# Mutating a nanobody against a UBA domain-containing protein

The target is a UBA domain-containing protein.

Target sequence: MKALILSYLVACDHLCQLGYVMAEVEEALEMFQNCETKAEEFLHLLSQFNEMGFQQNTIKEVLLVHENHRERALEELMMRVA

Starting nanobody, numbered sequentially along the chain: EVQLVESGGGVVQPGGSLRLSCAASGFGYRDYWNYWYRQAAGIERELIARIDEDGEIKYVDSVKGRFTISRDNSENTMYLQMNSLRAEDTGLYYCAKVLEDERTGPLKVIWGQGTLVTVSS

A model of the two together, with the target as the first chain:
Amino acid sequence: MKALILSYLVACDHLCQLGYVMAEVEEALEMFQNCETKAEEFLHLLSQFNEMGFQQNTIKEVLLVHENHRERALEELMMRVA
Amino acid sequence: EVQLVESGGGVVQPGGSLRLSCAASGFGYRDYWNYWYRQAAGIERELIARIDEDGEIKYVDSVKGRFTISRDNSENTMYLQMNSLRAEDTGLYYCAKVLEDERTGPLKVIWGQGTLVTVSS
Repeated sequence: MKALILSYLVACDHLCQLGYVMAEVEEALEMFQNCETKAEEFLHLLSQFNEMGFQQNTIKEVLLVHENHRERALEELMMRVA
Repeated sequence: EVQLVESGGGVVQPGGSLRLSCAASGFGYRDYWNYWYRQAAGIERELIARIDEDGEIKYVDSVKGRFTISRDNSENTMYLQMNSLRAEDTGLYYCAKVLEDERTGPLKVIWGQGTLVTVSS
């Protein structure tokens, strides 16, 4: 559907304008069924947790499992510290 | 800016006791989660004790009944009382705190540098 493709491209453009990398934007939109709000939440949390020193792939797994719930994700990340 | 300083590590004989302290410095934050970890040479770092925001405490099985985590609510200071120490308790002990920014609410994770505990006869 051309309208759906345009909506996806607009969401990608908006998220890239916020400074996120296109590959991660595409992944986030796919994970959240093209919901820009949830994809932005994910990308924001991923950046914050990466700055705290957690491993990026671990952060992605934990955020998906906990559906972007910051507290539950951080609690699990702290439990996984090795 | 918040910093954590551990103290109280040292050399002790098996069966002895040590009390570790973790003091936080800084303003504008409130304790949320409090943790103790340890790391022996050649082994992965291990979470050994925690206090959550409601004051619930959990320990790893290997320290239950021997170690007690606590905090002073007024000083942002956390303690680990270690009794009946064993050679396998030797290692570097780290505190960590998850703090809440009182103005904005974002959680922050702060790590200590570690204090060495050696249990040796």

All structures and binding effects here are model predictions, and experiments might show otherwise.

## Round 1: Y32N and W33H

In the nanobody's CDR1, Y32 hydrogen-bonds to target E71, while W33 lies against target E71, L74 and E75. Mutating both gives a far poorer predicted binder. No reliable pose emerges, perhaps because the smaller, polar pair covers less of this helix.

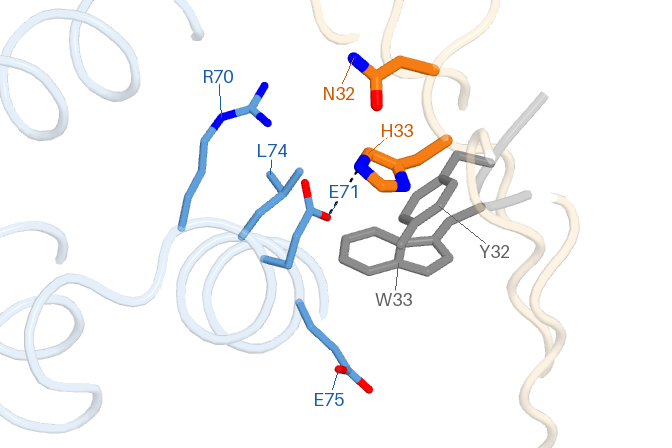
Y32N and W33H near target R70, E71, L74 and E75, with old side chains gray, new ones orange and target residues blue. Throughout, dashed lines are the polar contacts of just the one model drawn; the text counts only contacts that most of the models share.

## Round 2: W33Y

This time only the tryptophan over target E71, L74 and E75 changes. The modelled interface deteriorates sharply. With no dependable pose the cause is unclear, but simply staying aromatic is not enough.

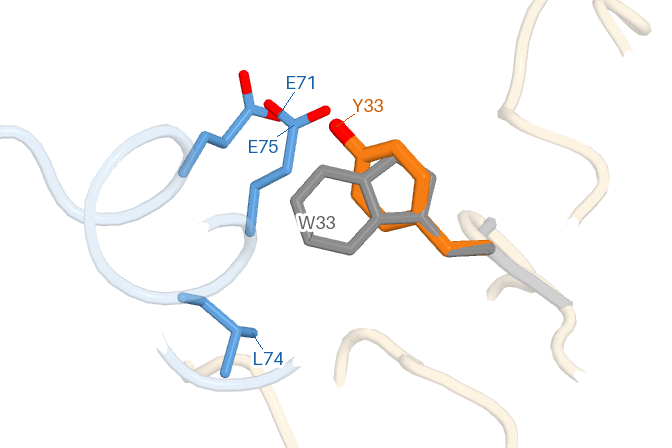
W33Y laid onto the earlier pose, beside target E71, L74 and E75.

## Round 3: Y32F and A96G

Y32, hydrogen-bonded to target E71, loses its hydroxyl, and CDR3's A96, which grazes target M78, loses its methyl. The pair is predicted to be very harmful. Docking becomes uncertain, possibly through the missing hydrogen bond or a looser backbone at glycine.

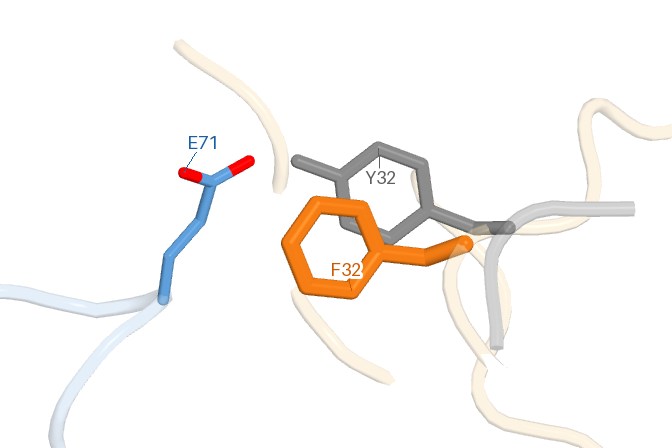
Y32F laid onto the earlier pose, beside target E71.

## Round 4: Y35W and R50Y

CDR1's Y35 rests on target M78, and CDR2's R50 forms a salt bridge with target E75. The double mutant is a much poorer predicted binder and has no trustworthy pose. Tryptophan may crowd the methionine, and tyrosine cannot supply arginine's charge.

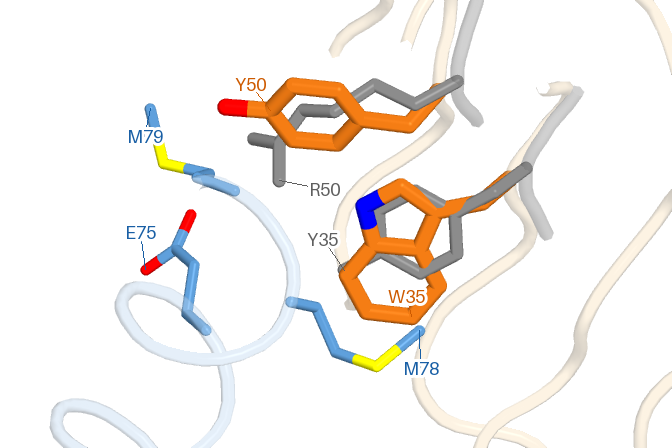
Y35W and R50Y with target E75, M78 and M79.

## Round 5: A96F and V109I

Both mutations enlarge CDR3 residues: A96 at the edge of target M78, and V109 against target M52 and M78. The modelled interface deteriorates badly. No clear placement survives, and I suspect crowding, though neither mutation is isolated.

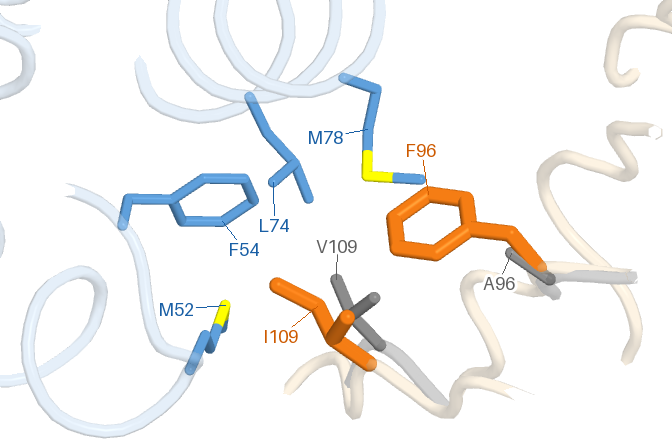
A96F and V109I laid onto the earlier pose, near target M52, F54, L74 and M78.

## Round 6: Y35H

Histidine replaces the tyrosine lying on target M78. This alone is predicted to be strongly harmful. The pose is unresolved, plausibly because a smaller, more polar ring suits methionine less well.

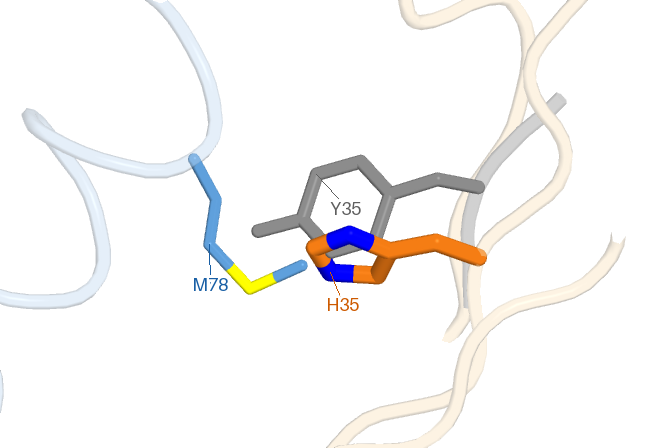
Y35H beside target M78.

## Round 7: L107F

In the still unchanged starting design, CDR3's L107 touches target L74. Phenylalanine makes a better predicted binder, which becomes the working design. The ring keeps that contact and also reaches target R70 and E71, probably covering the aliphatic stems of these charged side chains.

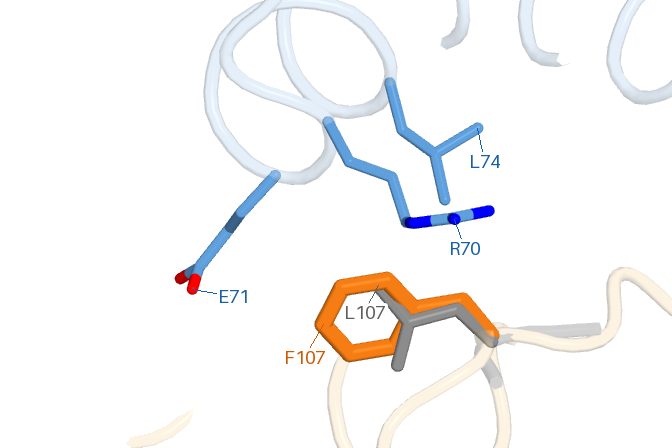
L107F with target R70, E71 and L74.

## Round 8: V109L

In the working design, V109 contacts target M78. Leucine is predicted to be harmless, with no clear gain, and is not kept. It extends to target M52 and F54 as well, so the wider contacts do not explain the flat result.

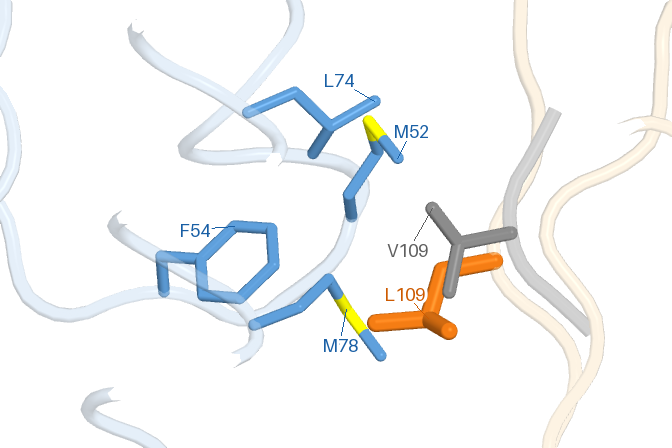
V109L among target M52, F54, L74 and M78.

## Round 9: E102Y and F107L

CDR3's E102 has no consistent target partner, while F107 spans target R70, E71 and L74. With both mutated, the modelled interface deteriorates. Y102 finds no partner either, and L107 reaches only target L74. Undoing round 7 is the likely cost, although the tyrosine may contribute.

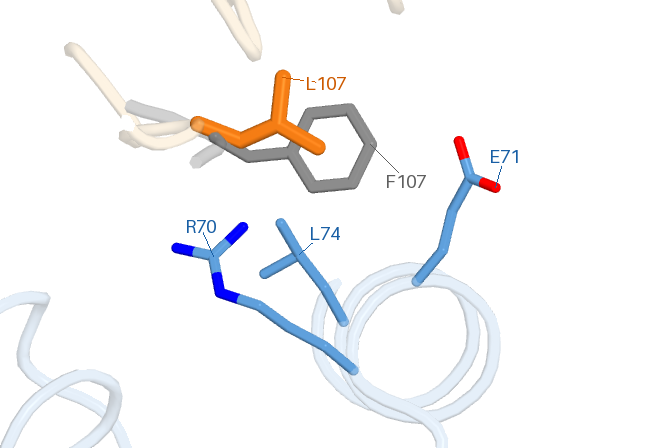
F107L with target R70, E71 and L74.

## Round 10: V98F and F107Q

CDR3's V98 sits against target L74 and M78, and F107 against target R70, E71 and L74. Changing them yields a far poorer predicted binder, without a credible pose. A ring may not fit at 98, and glutamine gives up hydrophobic surface at 107.

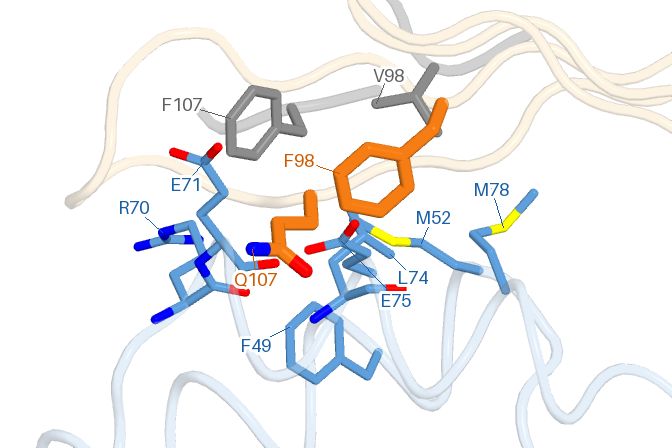
V98F and F107Q laid onto the earlier pose, near target M52, R70, E71, L74 and M78.

## Round 11: R50K and F107I

Lysine replaces the arginine paired with target E75, and isoleucine replaces the ring over target R70, E71 and L74. Together they are predicted to be harmful. K50 keeps the salt bridge, whereas I107 touches target M52 and R70 but leaves E71 and L74. That altered packing seems the likelier cause.

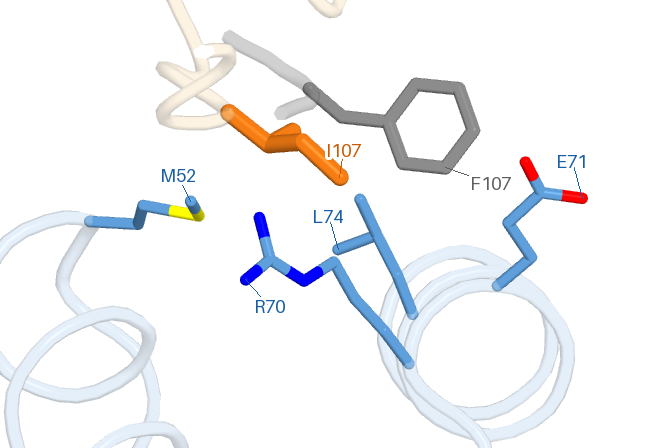
F107I with target M52, R70, E71 and L74.

## Round 12: W33I and V109E

W33 covers target E71, L74 and E75, and V109 meets target M78. After these mutations the modelled interface deteriorates severely. There is no reliable pose to inspect, but burying a carboxylate beside methionine would probably be costly, whatever the isoleucine does.

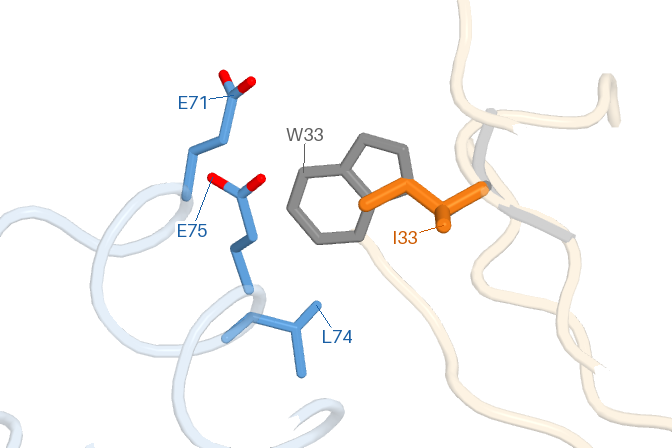
W33I laid onto the earlier pose, beside target E71, L74 and E75.

## Round 13: W33Y and F107P

Both original rings contact target E71 and L74. Replacing them is predicted to be very harmful, leaving the docking undefined. W33Y was already damaging alone, and proline may add to that by removing the phenyl ring and constraining CDR3.

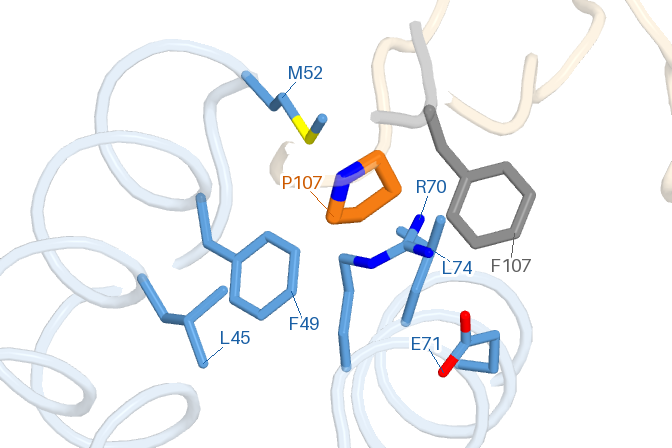
F107P near target M52, R70, E71 and L74.

## Round 14: Y35R and R50T

These mutations replace the ring on target M78 and the salt-bridge partner of target E75. The result is a much poorer predicted binder with no settled placement. Plausibly, positive charge has left an acid that favors it and arrived at a nonpolar surface that does not.

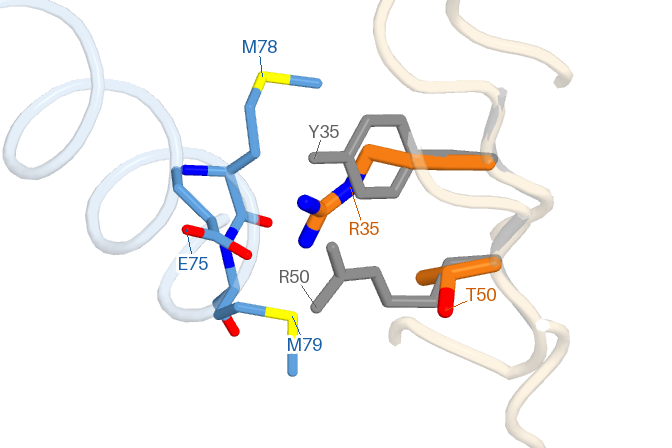
Y35R and R50T laid onto the earlier pose, near target E75, M78 and M79.

## Round 15: P106R and V109L

CDR3's P106 makes no lasting target contact, and V109 touches target M78. The modelled interface improves, and both mutations join the working design.

R106 lies along target Q48 and forms a salt bridge with E51, while L109 contacts target M52, F54 and M78. The binder's G105 backbone now hydrogen-bonds to target R70, and F107 reaches target M52. Target E71 loses its hydrogen bond from binder Y32, but also the nearby like charge of binder E53. Since V109L alone changed little, the gain probably comes from R106 or from the combination.

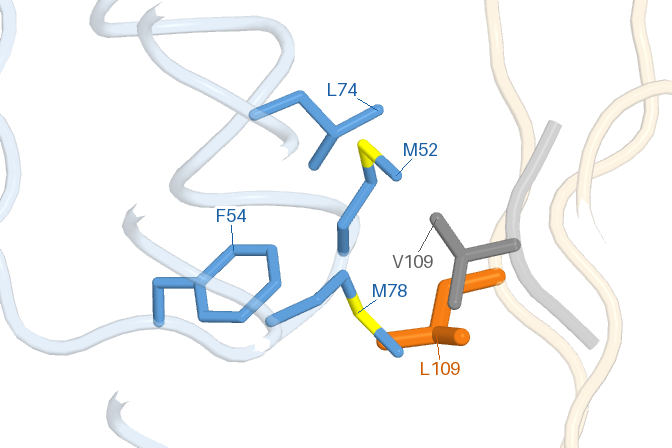
V109L with target M52, F54, L74 and M78.

## Round 16: W33V and E100L

W33 still lies over target E71, L74 and E75, and CDR3's E100 forms a salt bridge with target R70. Mutating both produces a better predicted binder, the new working design.

V33 has no persistent contact, and L100 only brushes target R70. Binder Y32 gains packing against target L74, while R50 loses its packing against target E75, and F107 against target E71. These contacts do not readily explain the gain, but the tryptophan is evidently dispensable in this setting.

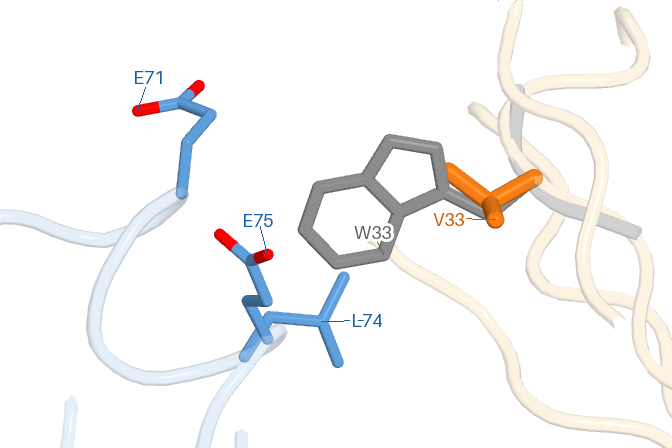
W33V beside target E71, L74 and E75.

## Round 17: L100Q

The leucine that skims target R70 becomes a polar glutamine. The modelled interface deteriorates markedly. Q100 makes no stable contact, and although Y32 regains its hydrogen bond to target E71, other links go: Y37 with target V81, R50's salt bridge with target E75, and G105's hydrogen bond to target R70. Leucine may therefore act indirectly, supporting the loop's shape.

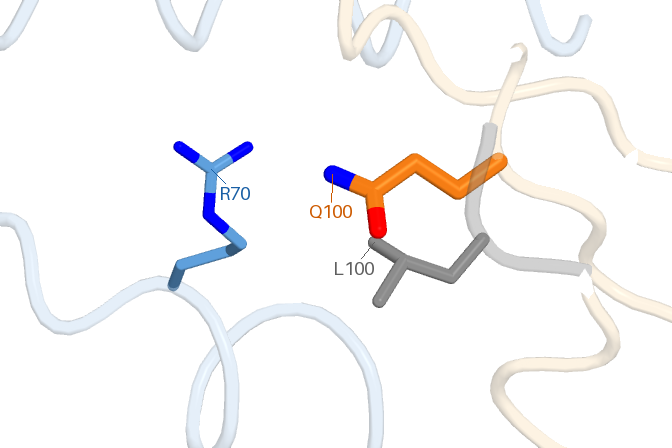
L100Q beside target R70.

## Round 18: G105L and F107H

G105 hydrogen-bonds through its backbone to target R70. F107 does likewise to target Q48, with its ring against target M52, R70 and L74. The pair of mutations is predicted to be highly harmful.

L105 has no regular partner, and H107 touches only target R70, to which it hydrogen-bonds. Binder Y37, R45 and V98 lose target V81, A82 and L74, respectively. The turn may need glycine, or histidine may be too polar for this patch.

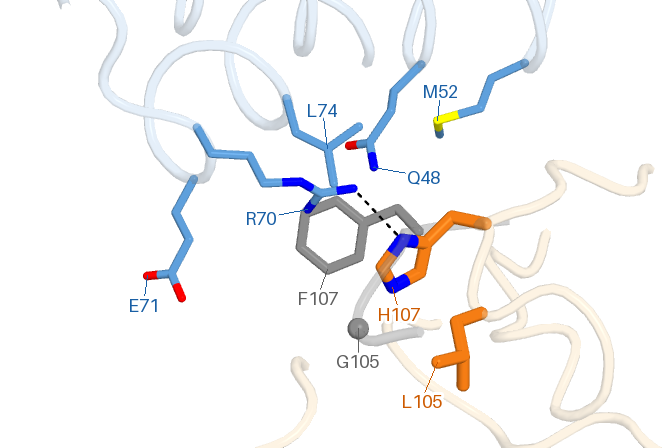
G105L and F107H with target Q48, M52, R70, E71 and L74.

## Round 19: Y35S and R106Y

Y35 covers target M78, while R106 engages target Q48 and E51. Mutating both makes a far poorer predicted binder. No convincing pose remains, presumably because serine is too small to cover the methionine, tyrosine cannot form the salt bridge, or both.

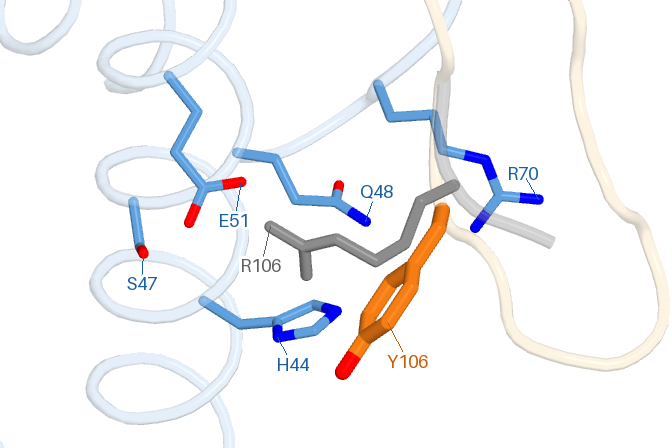
R106Y near target H44, S47, Q48, E51 and R70.

## The final design and what the predictions favor

The best design comes from round 16. It carries W33V, E100L, P106R, L107F and V109L, and is a far better predicted binder than the start, with a confidently modelled interface.

Final sequence: EVQLVESGGGVVQPGGSLRLSCAASGFGYRDYVNYWYRQAAGIERELIARIDEDGEIKYVDSVKGRFTISRDNSENTMYLQMNSLRAEDTGLYYCAKVLLDERTGRFKLIWGQGTLVTVSS

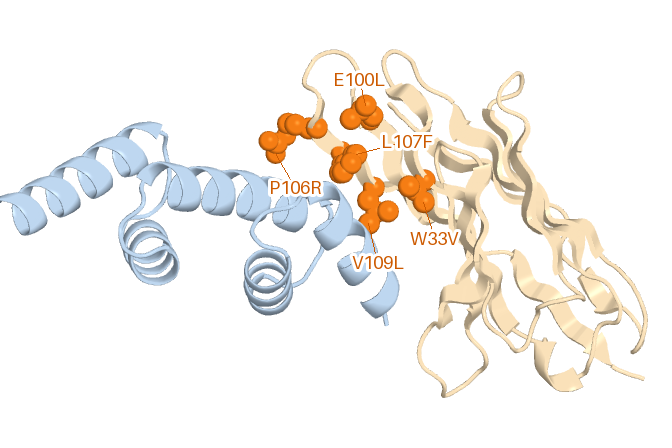
The final complex, with the target pale blue, the binder pale orange and side chains that differ from the start as orange spheres.

The predictions favor hydrophobic cover over target M52, F54, L74 and M78. The binder supplies it through tyrosines at 32 and 35, compact V98, aliphatic L109 and F107, which outperforms leucine. Framework residues Y37, E44, R45, L47 and W111 extend the interface across target M78, M79, V81 and A82, with Y37 hydrogen-bonding to the backbone of target M78.

Around that patch, the favored design meets acids with positive charge: binder R50 and K58 pair with target E75, and binder R106 with target E51. The binder's backbone at G105 and F107 hydrogen-bonds to target R70 and Q48, respectively. Leucine is strongly preferred to glutamine at 100 despite little direct contact, and position 33 appears to depend on its surroundings.

The predictions disfavor polar replacements at binder positions 35, 107 and 109, extra bulk at 96, 98 and 105, and loss of the positive charge at 50 or 106. Most of these warnings come from paired mutations, so they are less certain for any single position.